# Fitting a minibinder to polyprenol monophosphomannose synthase

How do you get a small protein to settle in one orientation on a greasy surface? This site on a bacterial polyprenol monophosphomannose synthase is mostly helical and rich in aromatic and aliphatic side chains, with some polar and basic ones among them. Such a surface offers plenty to bury but few directional cues.

Target sequence: MKILVVIPTYNEKDNIEKMINSVLSLSLNGKENNNDRNNINRNKFNGDDNINAINLLIVDDNSPDGTNTIILNLKNKKIDGHYVFAERLFLIKRHAKLGLGTAYVEGFKFAAENNYDYVITMDCDFSHDPGEIKKFIETIENKKCGLVVGSRYKDGIRIINWKMSRLLISYFANIYAKFITGIDVTDLTGGFNAYSAECLNKINFKGIKSKGYAFQIEMKYRIVKQKCVYEEIPIIFYERTFGKSKMSKSIIFEAFFMVLKLRLGIYK

Starting binder, 83 residues: VDDDDDDDGLSSRELRFLLRAAFFFFRLFTRLLDSGGDNPEDVLAAIRAAVDDARDFFSDFDDDDADDLASFFKKFIREIAAR

Computed backbone of the complex, before any changes:
């Protein structure tokens, strides 16, 4: 099973190296292999490890802060004459900030062109804990899901460091989206999700230009309308940026009206 | 677009429900954004005002539905505020 993690970036200099190391170290360790001491035994790895390993795609929107340089240095990193990440770390450099949804769509296209079975989307800034990728993989292995939703609200609220107003707006937005779309998930606006390539191939991406929360809702709606099996797992969300988050009226009401347009059949 | 048989049409009853829910949430989001929403009493006031807006706009907005909705959000808000 080939899994691609897709992370969009813009000015992530301080996070990107830690994130790459965290994600790519997950695929090298069988949790039940008590005989390996983390001296990664590359001699035991066959071509099957590439089938069951996690690869990472960064879609960078022309970061001016050196994010790309750090990624390229990591691709060229060698230990004992062997590349550490080069076969598993990929970079798409885009010419400008083109919006989060289009970055994920580029990742979905890359996954299709390179025969990945699943795509996991997540943020770079450690708002999403890369260690929780294991939960997505376990869920995929137990069931053939078209969508696995990482939920901040399943089995209790798992958000750290939000003001009450932001928590309530986000929580009520998800209740609204659930009522209007009829989709039985608790977190329609979150960005930590897994998608099967099989279900992604049923989606027409040409019309998707939605931003932020609207993109997350639109993707989940379209996957469920394709009759794909979906599951929801609990995740912990860490707010990383104090005082920088702005819940503007335009962002919230764009998502509000887009949800309504989806239910009424105005979007394809 | 009509070749999908996932029931894109809405009955009159379903459309009325959809419009009432959308109106309630539209008013709630507007009031929460305008107030900042960090005080539990301001949040409860915003919920109550959104319910009152729905009652005023839709003559068939049931008082029992309004009371259930208000009680649900009041309980939820109080549990969060107590943490």
């Amino acid at each position: 099973m080939k899994i691609l993690v897709v992370i969009p970036t813009y000015n992530e200099k301080d996070n990107i190296e830690k994130m790459i190391n965290s994600v790519l170290s997950l695929s090298l360790n069988g949790k039940e292999n008590n005989n390996d001491r983390n001296n990664i035994n590359r001699n035991k790895f066959n071509g099957d490890d590439n089938i069951n390993a996690i690869n990472l795609l960064i879609v960078d929107d022309n970061s001016p802060d050196g994010t790309n340089t750090i990624i390229l240095n990591l691709k060229n990193k060698k230990i004992d004459g062997h590349y550490v990440f080069a076969e598993r770390l990929f970079l798409i450099k885009r010419h400008a900030k083109l919006g989060l949804g289009t970055a994920y769509v580029e990742g979905f296209k890359f996954a299709a062109e390179n025969n990945y079975d699943y795509v996991i989307t997540m943020d770079c800034d450690f708002s999403h804990d890369p260690g929780e990728i294991k939960k997505f993989i376990e869920t995929i292995e137990n069931k053939k899901c078209g969508l696995v939703v990482g939920s901040r609200y399943k089995d209790g609220i798992r958000i750290i460091n939000w003001k009450m107003s932001r928590l309530l707006i986000s929580y009520f937005a998800n209740i609204y989206a659930k009522f209007i779309t009829g989709i039985d998930v608790t977190d329609l606006t979150g960005g930590f999700n897994a998608y099967s390539a099989e279900c992604l191939n049923k989606i027409n991406f040409k019309g998707i230009k939605s931003k932020g929360y609207a993109f997350q809702i639109e993707m989940k709606y379209r996957i469920v309308k394709q009759k794909c099996v979906y599951e929801e797992i609990p995740i912990i969300f860490y707010e990383r940026t104090f005082g920088k988050s702005k819940m503007s009226k335009s962002i919230i009401f764009e998502a509000f009206f887009m949800v309504l347009k989806l239910r009424l059949g105005i979007y394809k | 677009v009509d070749d999908d048989d996932d029931d894109d049409g809405l009955s009159s009853r379903e459309l009325r429900f959809l419009l009432r829910a959308a109106f309630f949430f539209f008013r709630l989001f507007t009031r929460l954004l305008d107030s900042g929403g960090d005080n539990p009493e301001d949040v409860l006031a915003a919920i109550r005002a959104a319910v009152d807006d729905a009652r005023d706009f839709f003559s068939d907005f049931d008082d029992d539905d309004a009371d259930d909705l208000a009680s649900f959000f009041k309980k939820f808000i109080r549990e969060i505020a107590a943490r």

All structures and outcomes here are computed, so experiments could tell a different story. The starting binder, which has no reliable modelled placement on the target, is the current lead until a candidate beats it.

## 1. L10I/L18I

L10I/L18I ranks about level with the start. Both replacements, in a binder loop and helix 1 respectively, move a side-chain branch toward the backbone without changing size. The binder still has no settled pose, and neither is kept.

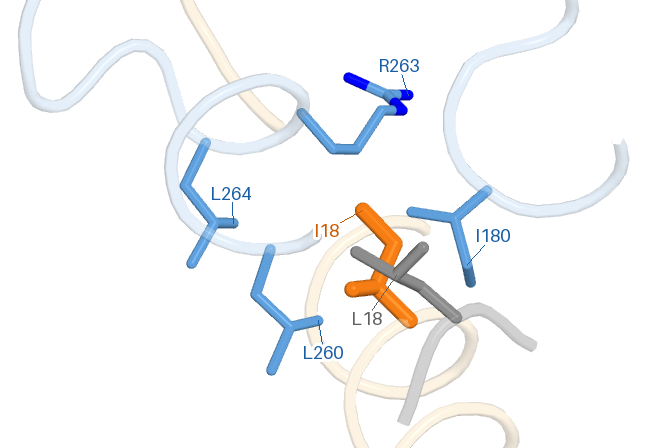
L18I near target Ile180, Leu260, Arg263 and Leu264, with the old side chain gray, the new one orange and target residues blue. Here and below, any dashes link polar atoms that lie close in one sampled model; the text follows the consensus of the predictions, so the two can differ.

## 2. A22R/F25Y

A22R/F25Y is a poorer predicted binder than the start. It adds a bulky charge and a hydroxyl to helix 1. Either could be costly against a nonpolar surface, but there is no dependable pose to check that against.

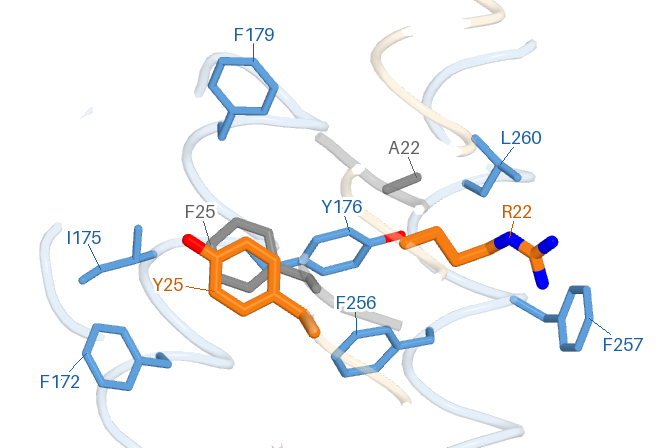
A22R/F25Y with target residues including Phe172, Tyr176 and Leu260.

## 3. F29W

F29W underperforms in silico. This lone replacement enlarges an aromatic ring on helix 1, so extra bulk seems unhelpful here. With the binder still unplaced, no particular clash can be blamed.

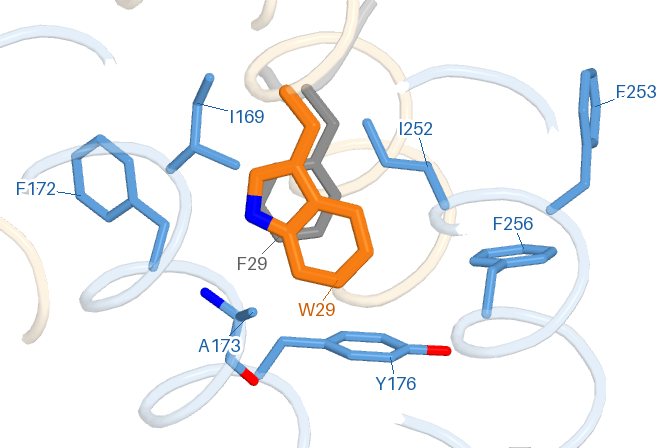
F29W amid target residues including Ile169, Phe172, Phe253 and Phe256.

## 4. L18I

L18I alone leaves predicted affinity essentially unchanged. As in candidate 1, reshaping this helix 1 side chain does not give the binder a defined position, and the start remains the current lead.

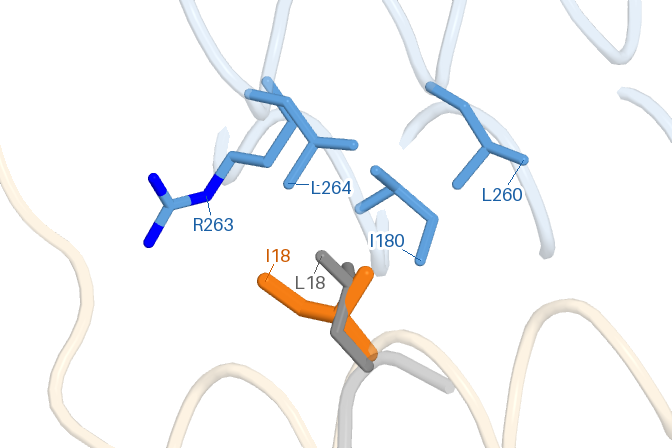
L18I beside target Ile180, Leu260, Arg263 and Leu264.

## 5. L10F/D38F

L10F/D38F ranks worse. It puts aromatic rings into two binder loops, once at the expense of an acid. No trustworthy pose emerges, so simply adding hydrophobic area appears insufficient.

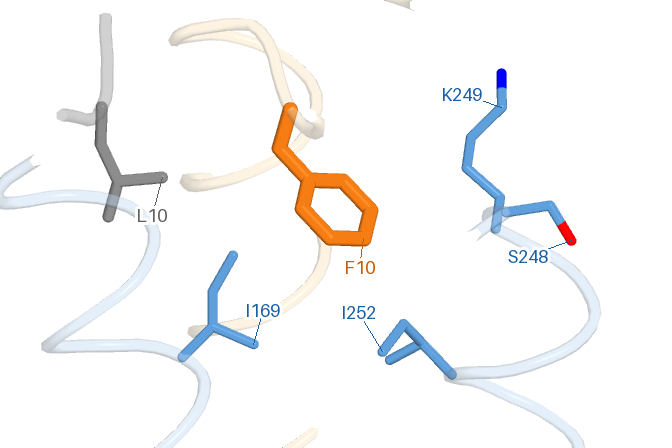
L10F near target Ile169, Lys249 and Ile252, with the old binder laid onto the new pose.

## 6. L10I/L28F/D68K/E79Y

L10I/L28F/D68K/E79Y outperforms the start in silico and becomes the current lead. A defined pose now appears. The binder's Ile10 lies against target Arg263 and Leu264, its Phe28 in helix 1 meets Phe172, and its Tyr79 in helix 3 rests on Ile157. Lys68, also in helix 3, has no lasting target contact.

Nonpolar contacts spread across the site may fix the orientation, but no single replacement can take the credit.

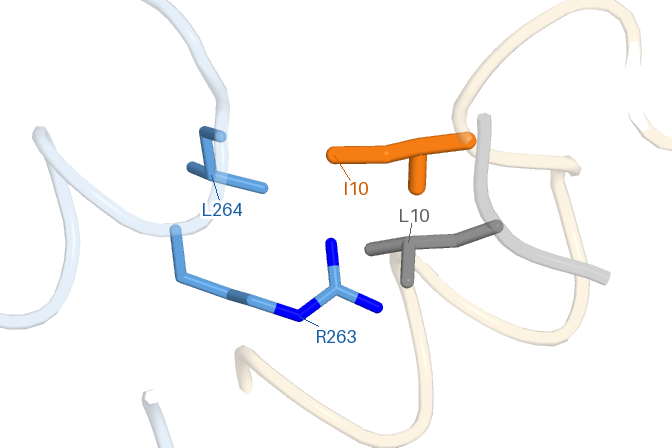
L10I next to target Arg263 and Leu264.

## 7. D65K

Predicted affinity is higher with D65K, which is carried forward. In helix 3, Asp65 had no persistent target contact, and Lys65 only grazes target Phe179. The binder's Ala21 also comes to rest on that ring. These small changes hardly explain the gain, though reversing a charge on an acid-rich binder might contribute.

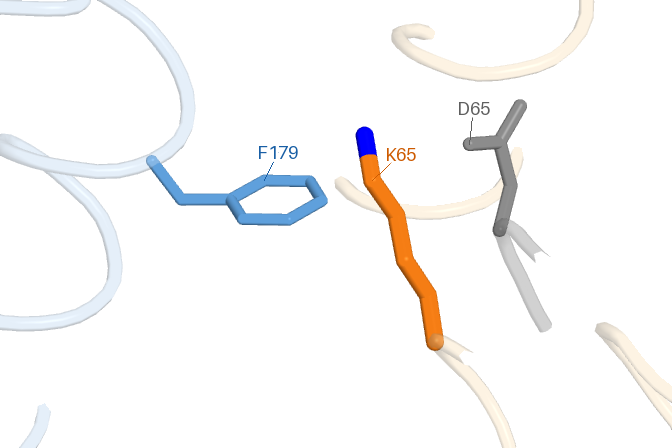
D65K beside target Phe179.

## 8. L18I/L32V

L18I/L32V is a better predicted binder, and both helix 1 replacements stay. Each keeps its predecessor's target partners: Ile180 and Arg263 for Ile18, Leu168 and Ile169 for Val32.

The differences lie nearby. Binder Phe25, Phe28 and Phe29 gain target Phe172, Leu168 and Ile169 respectively, while binder Ala21 leaves Phe179 and binder Phe26 leaves Phe257. The helix may be seating more snugly. L18I was neutral earlier, but that was without a settled pose, so its share is unknown.

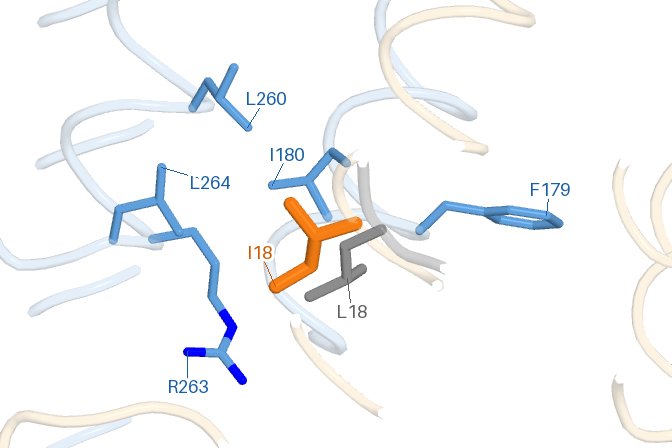
L18I among target Phe179, Ile180, Leu260, Arg263 and Leu264.

## 9. F25W/F29W/D38G/F76Y

Predicted affinity is far lower for F25W/F29W/D38G/F76Y, and the pose dissolves. In the current lead, Phe25 and Phe29 of helix 1 and Phe76 of helix 3 all meet target Phe172 and its nonpolar neighbors. The binder's loop residue Asp38 hydrogen-bonds to target Ser165.

Larger or more polar rings may not fit, consistent with candidates 2 and 3, and glycine cannot make aspartate's side-chain hydrogen bonds. The individual costs cannot be separated.

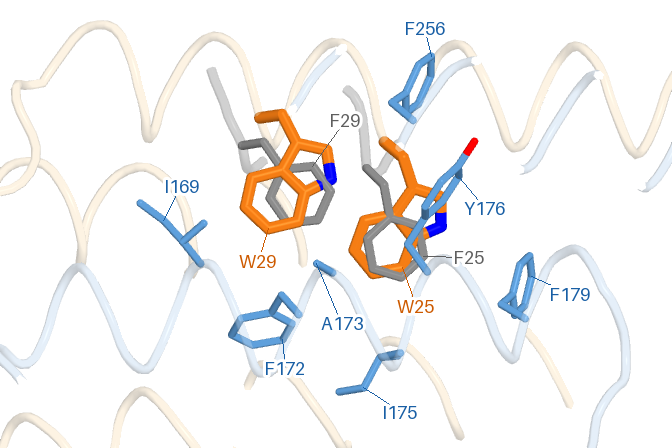
F25W/F29W with target residues including Phe172, Ile175, Tyr176 and Phe256.

## 10. L15A/F26A/T30I/F73M

L15A/F26A/T30I/F73M ranks worse than the current lead. In helix 1, Ala26 keeps target Phe256 but loses Phe253, while positions 15 and 30 give up faint contacts with Leu264 and Phe253. Met73 in helix 3 still reaches target Phe172, but binder Phe29 slips off Tyr176. Thinner coverage of the target's aromatics is a plausible cause.

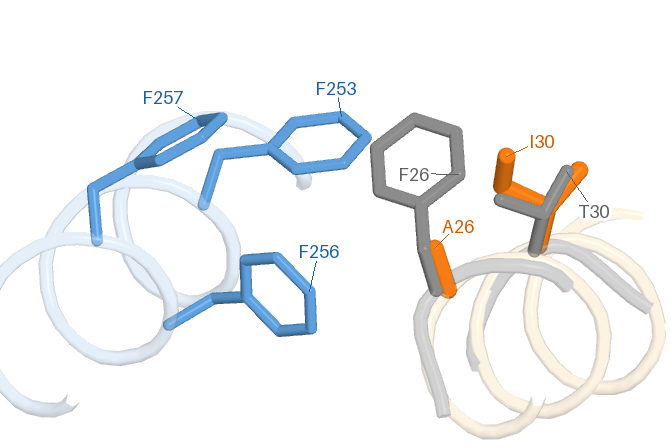
F26A/T30I facing target Phe253, Phe256 and Phe257.

## 11. V43L/R83Q

V43L/R83Q ranks better and becomes the current lead. In helix 2, Val43 reached only target Met164, whereas the longer Leu43 also covers Ser165 and Leu168. Terminal Gln83 brushes Met164, where arginine had no stable contact.

Binder Phe72 and Tyr79 gain target Phe172 and Met164 respectively, while binder Phe29 loses Tyr176 and Val32 loses Leu168. Fuller packing around Met164 may explain the improvement, though neither replacement is tried alone.

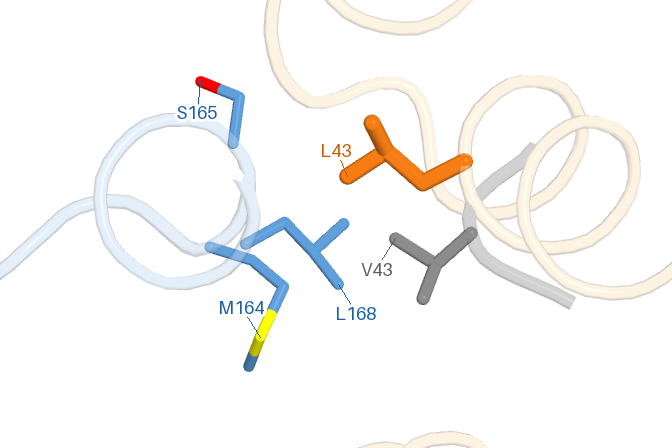
V43L against target Met164, Ser165 and Leu168.

## 12. F26D/D38R

F26D/D38R underperforms badly in silico, leaving no credible pose. Binder Phe26 lay against target Phe253 and Phe256, where a carboxylate would probably shed water without compensation. Binder Asp38 sat by target Lys163 and hydrogen-bonded to Ser165 and the Met164 backbone. Arginine is a poor substitute for that acceptor and brings positive charge near a lysine. Either replacement could be responsible.

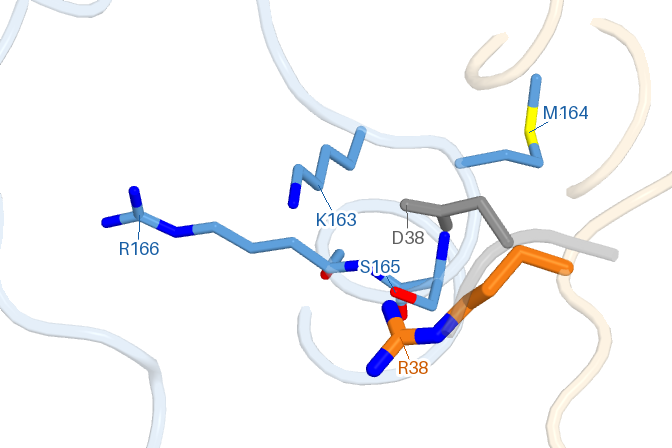
D38R near target Lys163, Met164, Ser165 and Arg166, with the variant laid onto the earlier design's pose.

## 13. F72E

With F72E, predicted affinity is higher, so the replacement is kept. Phe72 in helix 3 lay against target Tyr171, Phe172 and Ile175. Glu72 still contacts the latter two and now hydrogen-bonds to Tyr171. Binder Phe25, Phe58 and Lys65 also pack against target Phe179.

Glutamate probably suits this spot because its methylenes can cover nonpolar surface while its carboxylate finds a polar partner.

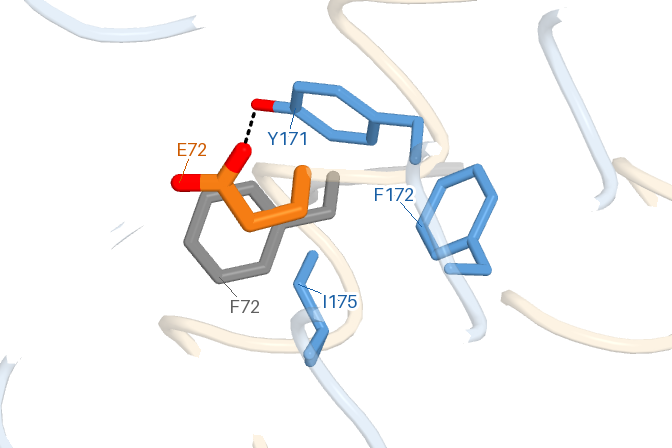
F72E with target Tyr171, Phe172 and Ile175.

## 14. E14Q/F17Y

E14Q/F17Y makes no clear difference to predicted affinity, and the current lead stands. In helix 1, Gln14 trades a salt bridge with target Arg263 for a glancing touch, while Tyr17 stays on Phe179. Binder Asp38 picks up a hydrogen bond to target Ser165, and binder Lys65 loses Phe179. The salt bridge may be dispensable, or the changes may offset each other.

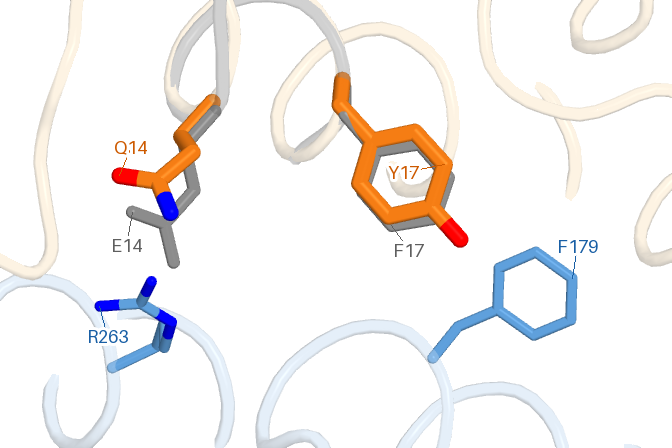
E14Q/F17Y beside target Arg263 and Phe179.

## 15. F17W/D62P

F17W/D62P is a poorer predicted binder. Trp17 only skims target Phe179, which phenylalanine covered well. Binder Phe25 loses target Phe172 and Phe179, and the backbone of binder Gly37 loses its hydrogen bond to Ser165. Loop position 62 has no steady target contact either way. The larger ring may displace helix 1, or proline may distort the loop.

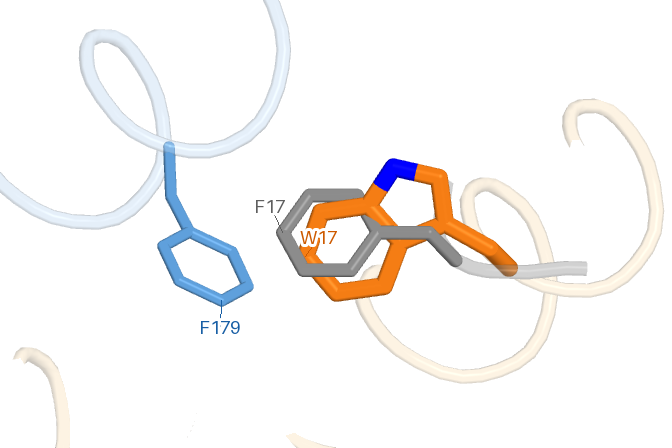
F17W next to target Phe179.

## 16. F17W/D53N/F58A/I80L

F17W/D53N/F58A/I80L also ranks worse than the current lead. Trp17 does pack against target Phe179 this time, but Ala58 in helix 2 no longer reaches it. Asn53, like the aspartate before it, makes no regular target contact, and Leu80 in helix 3 retains Met164.

Binder Phe29 gains target Tyr176, but binder Phe25 again loses Phe172 and Phe179. That repeated loss suggests Trp17 disturbs its neighbors, without proving it.

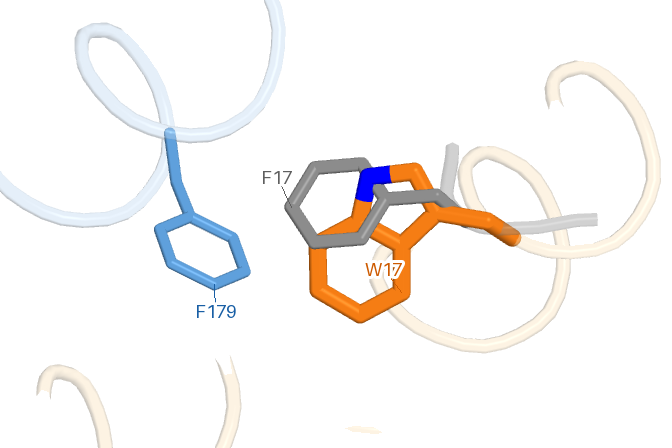
F17W alongside target Phe179.

## 17. I18V/I80Q

I18V/I80Q ranks far worse. The shorter Val18 keeps target Ile180 but loses Arg263, and Gln80 presents a polar side chain to Met164. Binder Asp38 gains Met164, but binder Phe25 and Phe58 leave Phe179, and the hydrogen bond from Gly37 to target Ser165 disappears. Weaker nonpolar packing at opposite ends of the site may loosen the whole interface, although the contacts only partly explain so large a drop.

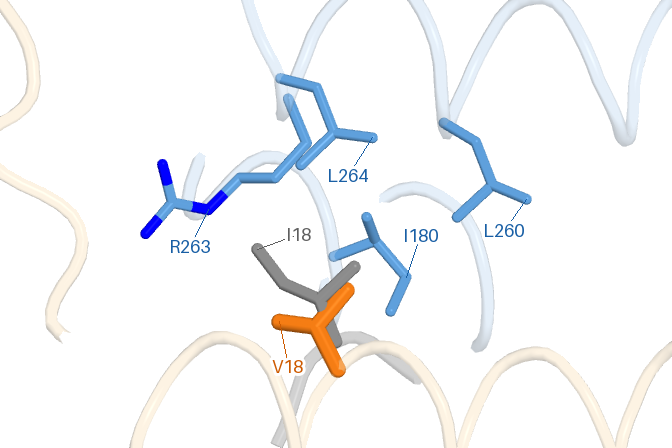
I18V near target Ile180, Leu260, Arg263 and Leu264.

## What this target wants from a binder

Candidate 13 is the overall best, with a confidently modelled interface and far higher predicted affinity than the start. It carries L10I/L18I/L28F/L32V/V43L/D65K/D68K/E72 in place of the original side chains, where the last is F72E, together with E79Y/R83Q.

Final binder: VDDDDDDDGISSRELRFILRAAFFFFRFFTRVLDSGGDNPEDLLAAIRAAVDDARDFFSDFDDDKADKLASEFKKFIRYIAAQ

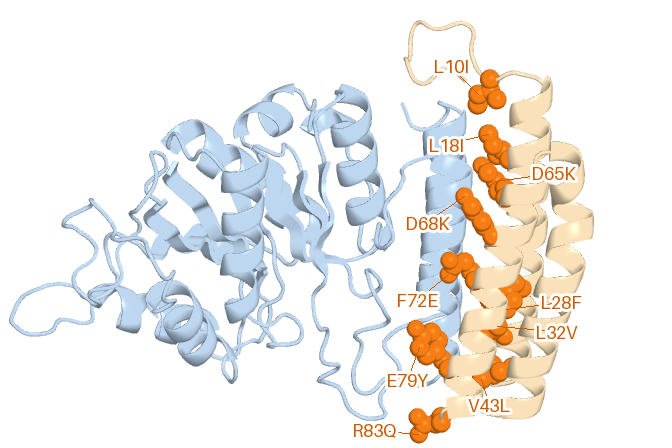
The final complex, with the target pale blue, the binder pale orange and side chains that differ from the start as orange spheres.

The predictions favor a broad nonpolar face built around phenylalanines. Binder positions 25, 28, 29, 73 and 76 surround target Phe172, positions 26 and 29 cover Phe253 and Phe256, and positions 17, 25 and 58 meet Phe179. Aliphatic binder residues fill the margins: Ile10 and Ile18 by target Arg263, Val32 and Leu33 on Ile169, and Leu43 and Ile80 on Met164.

Polar groups are favored where they have partners, most clearly binder Glu72 with target Tyr171. The binder's Gly37 backbone hydrogen-bonds to Ser165, and its Asp3 and Glu14 form salt bridges with Lys225 and Arg263, though the latter may be optional. Lysine is preferred to aspartate at binder position 65.

The predictions disfavor tryptophan at binder positions 17, 25 and 29, small or charged residues at 26, shortening Ile18 while making position 80 polar, and replacing Asp38, although its contacts vary between models. Most of these warnings come from combined replacements, so they are stronger as a pattern than position by position.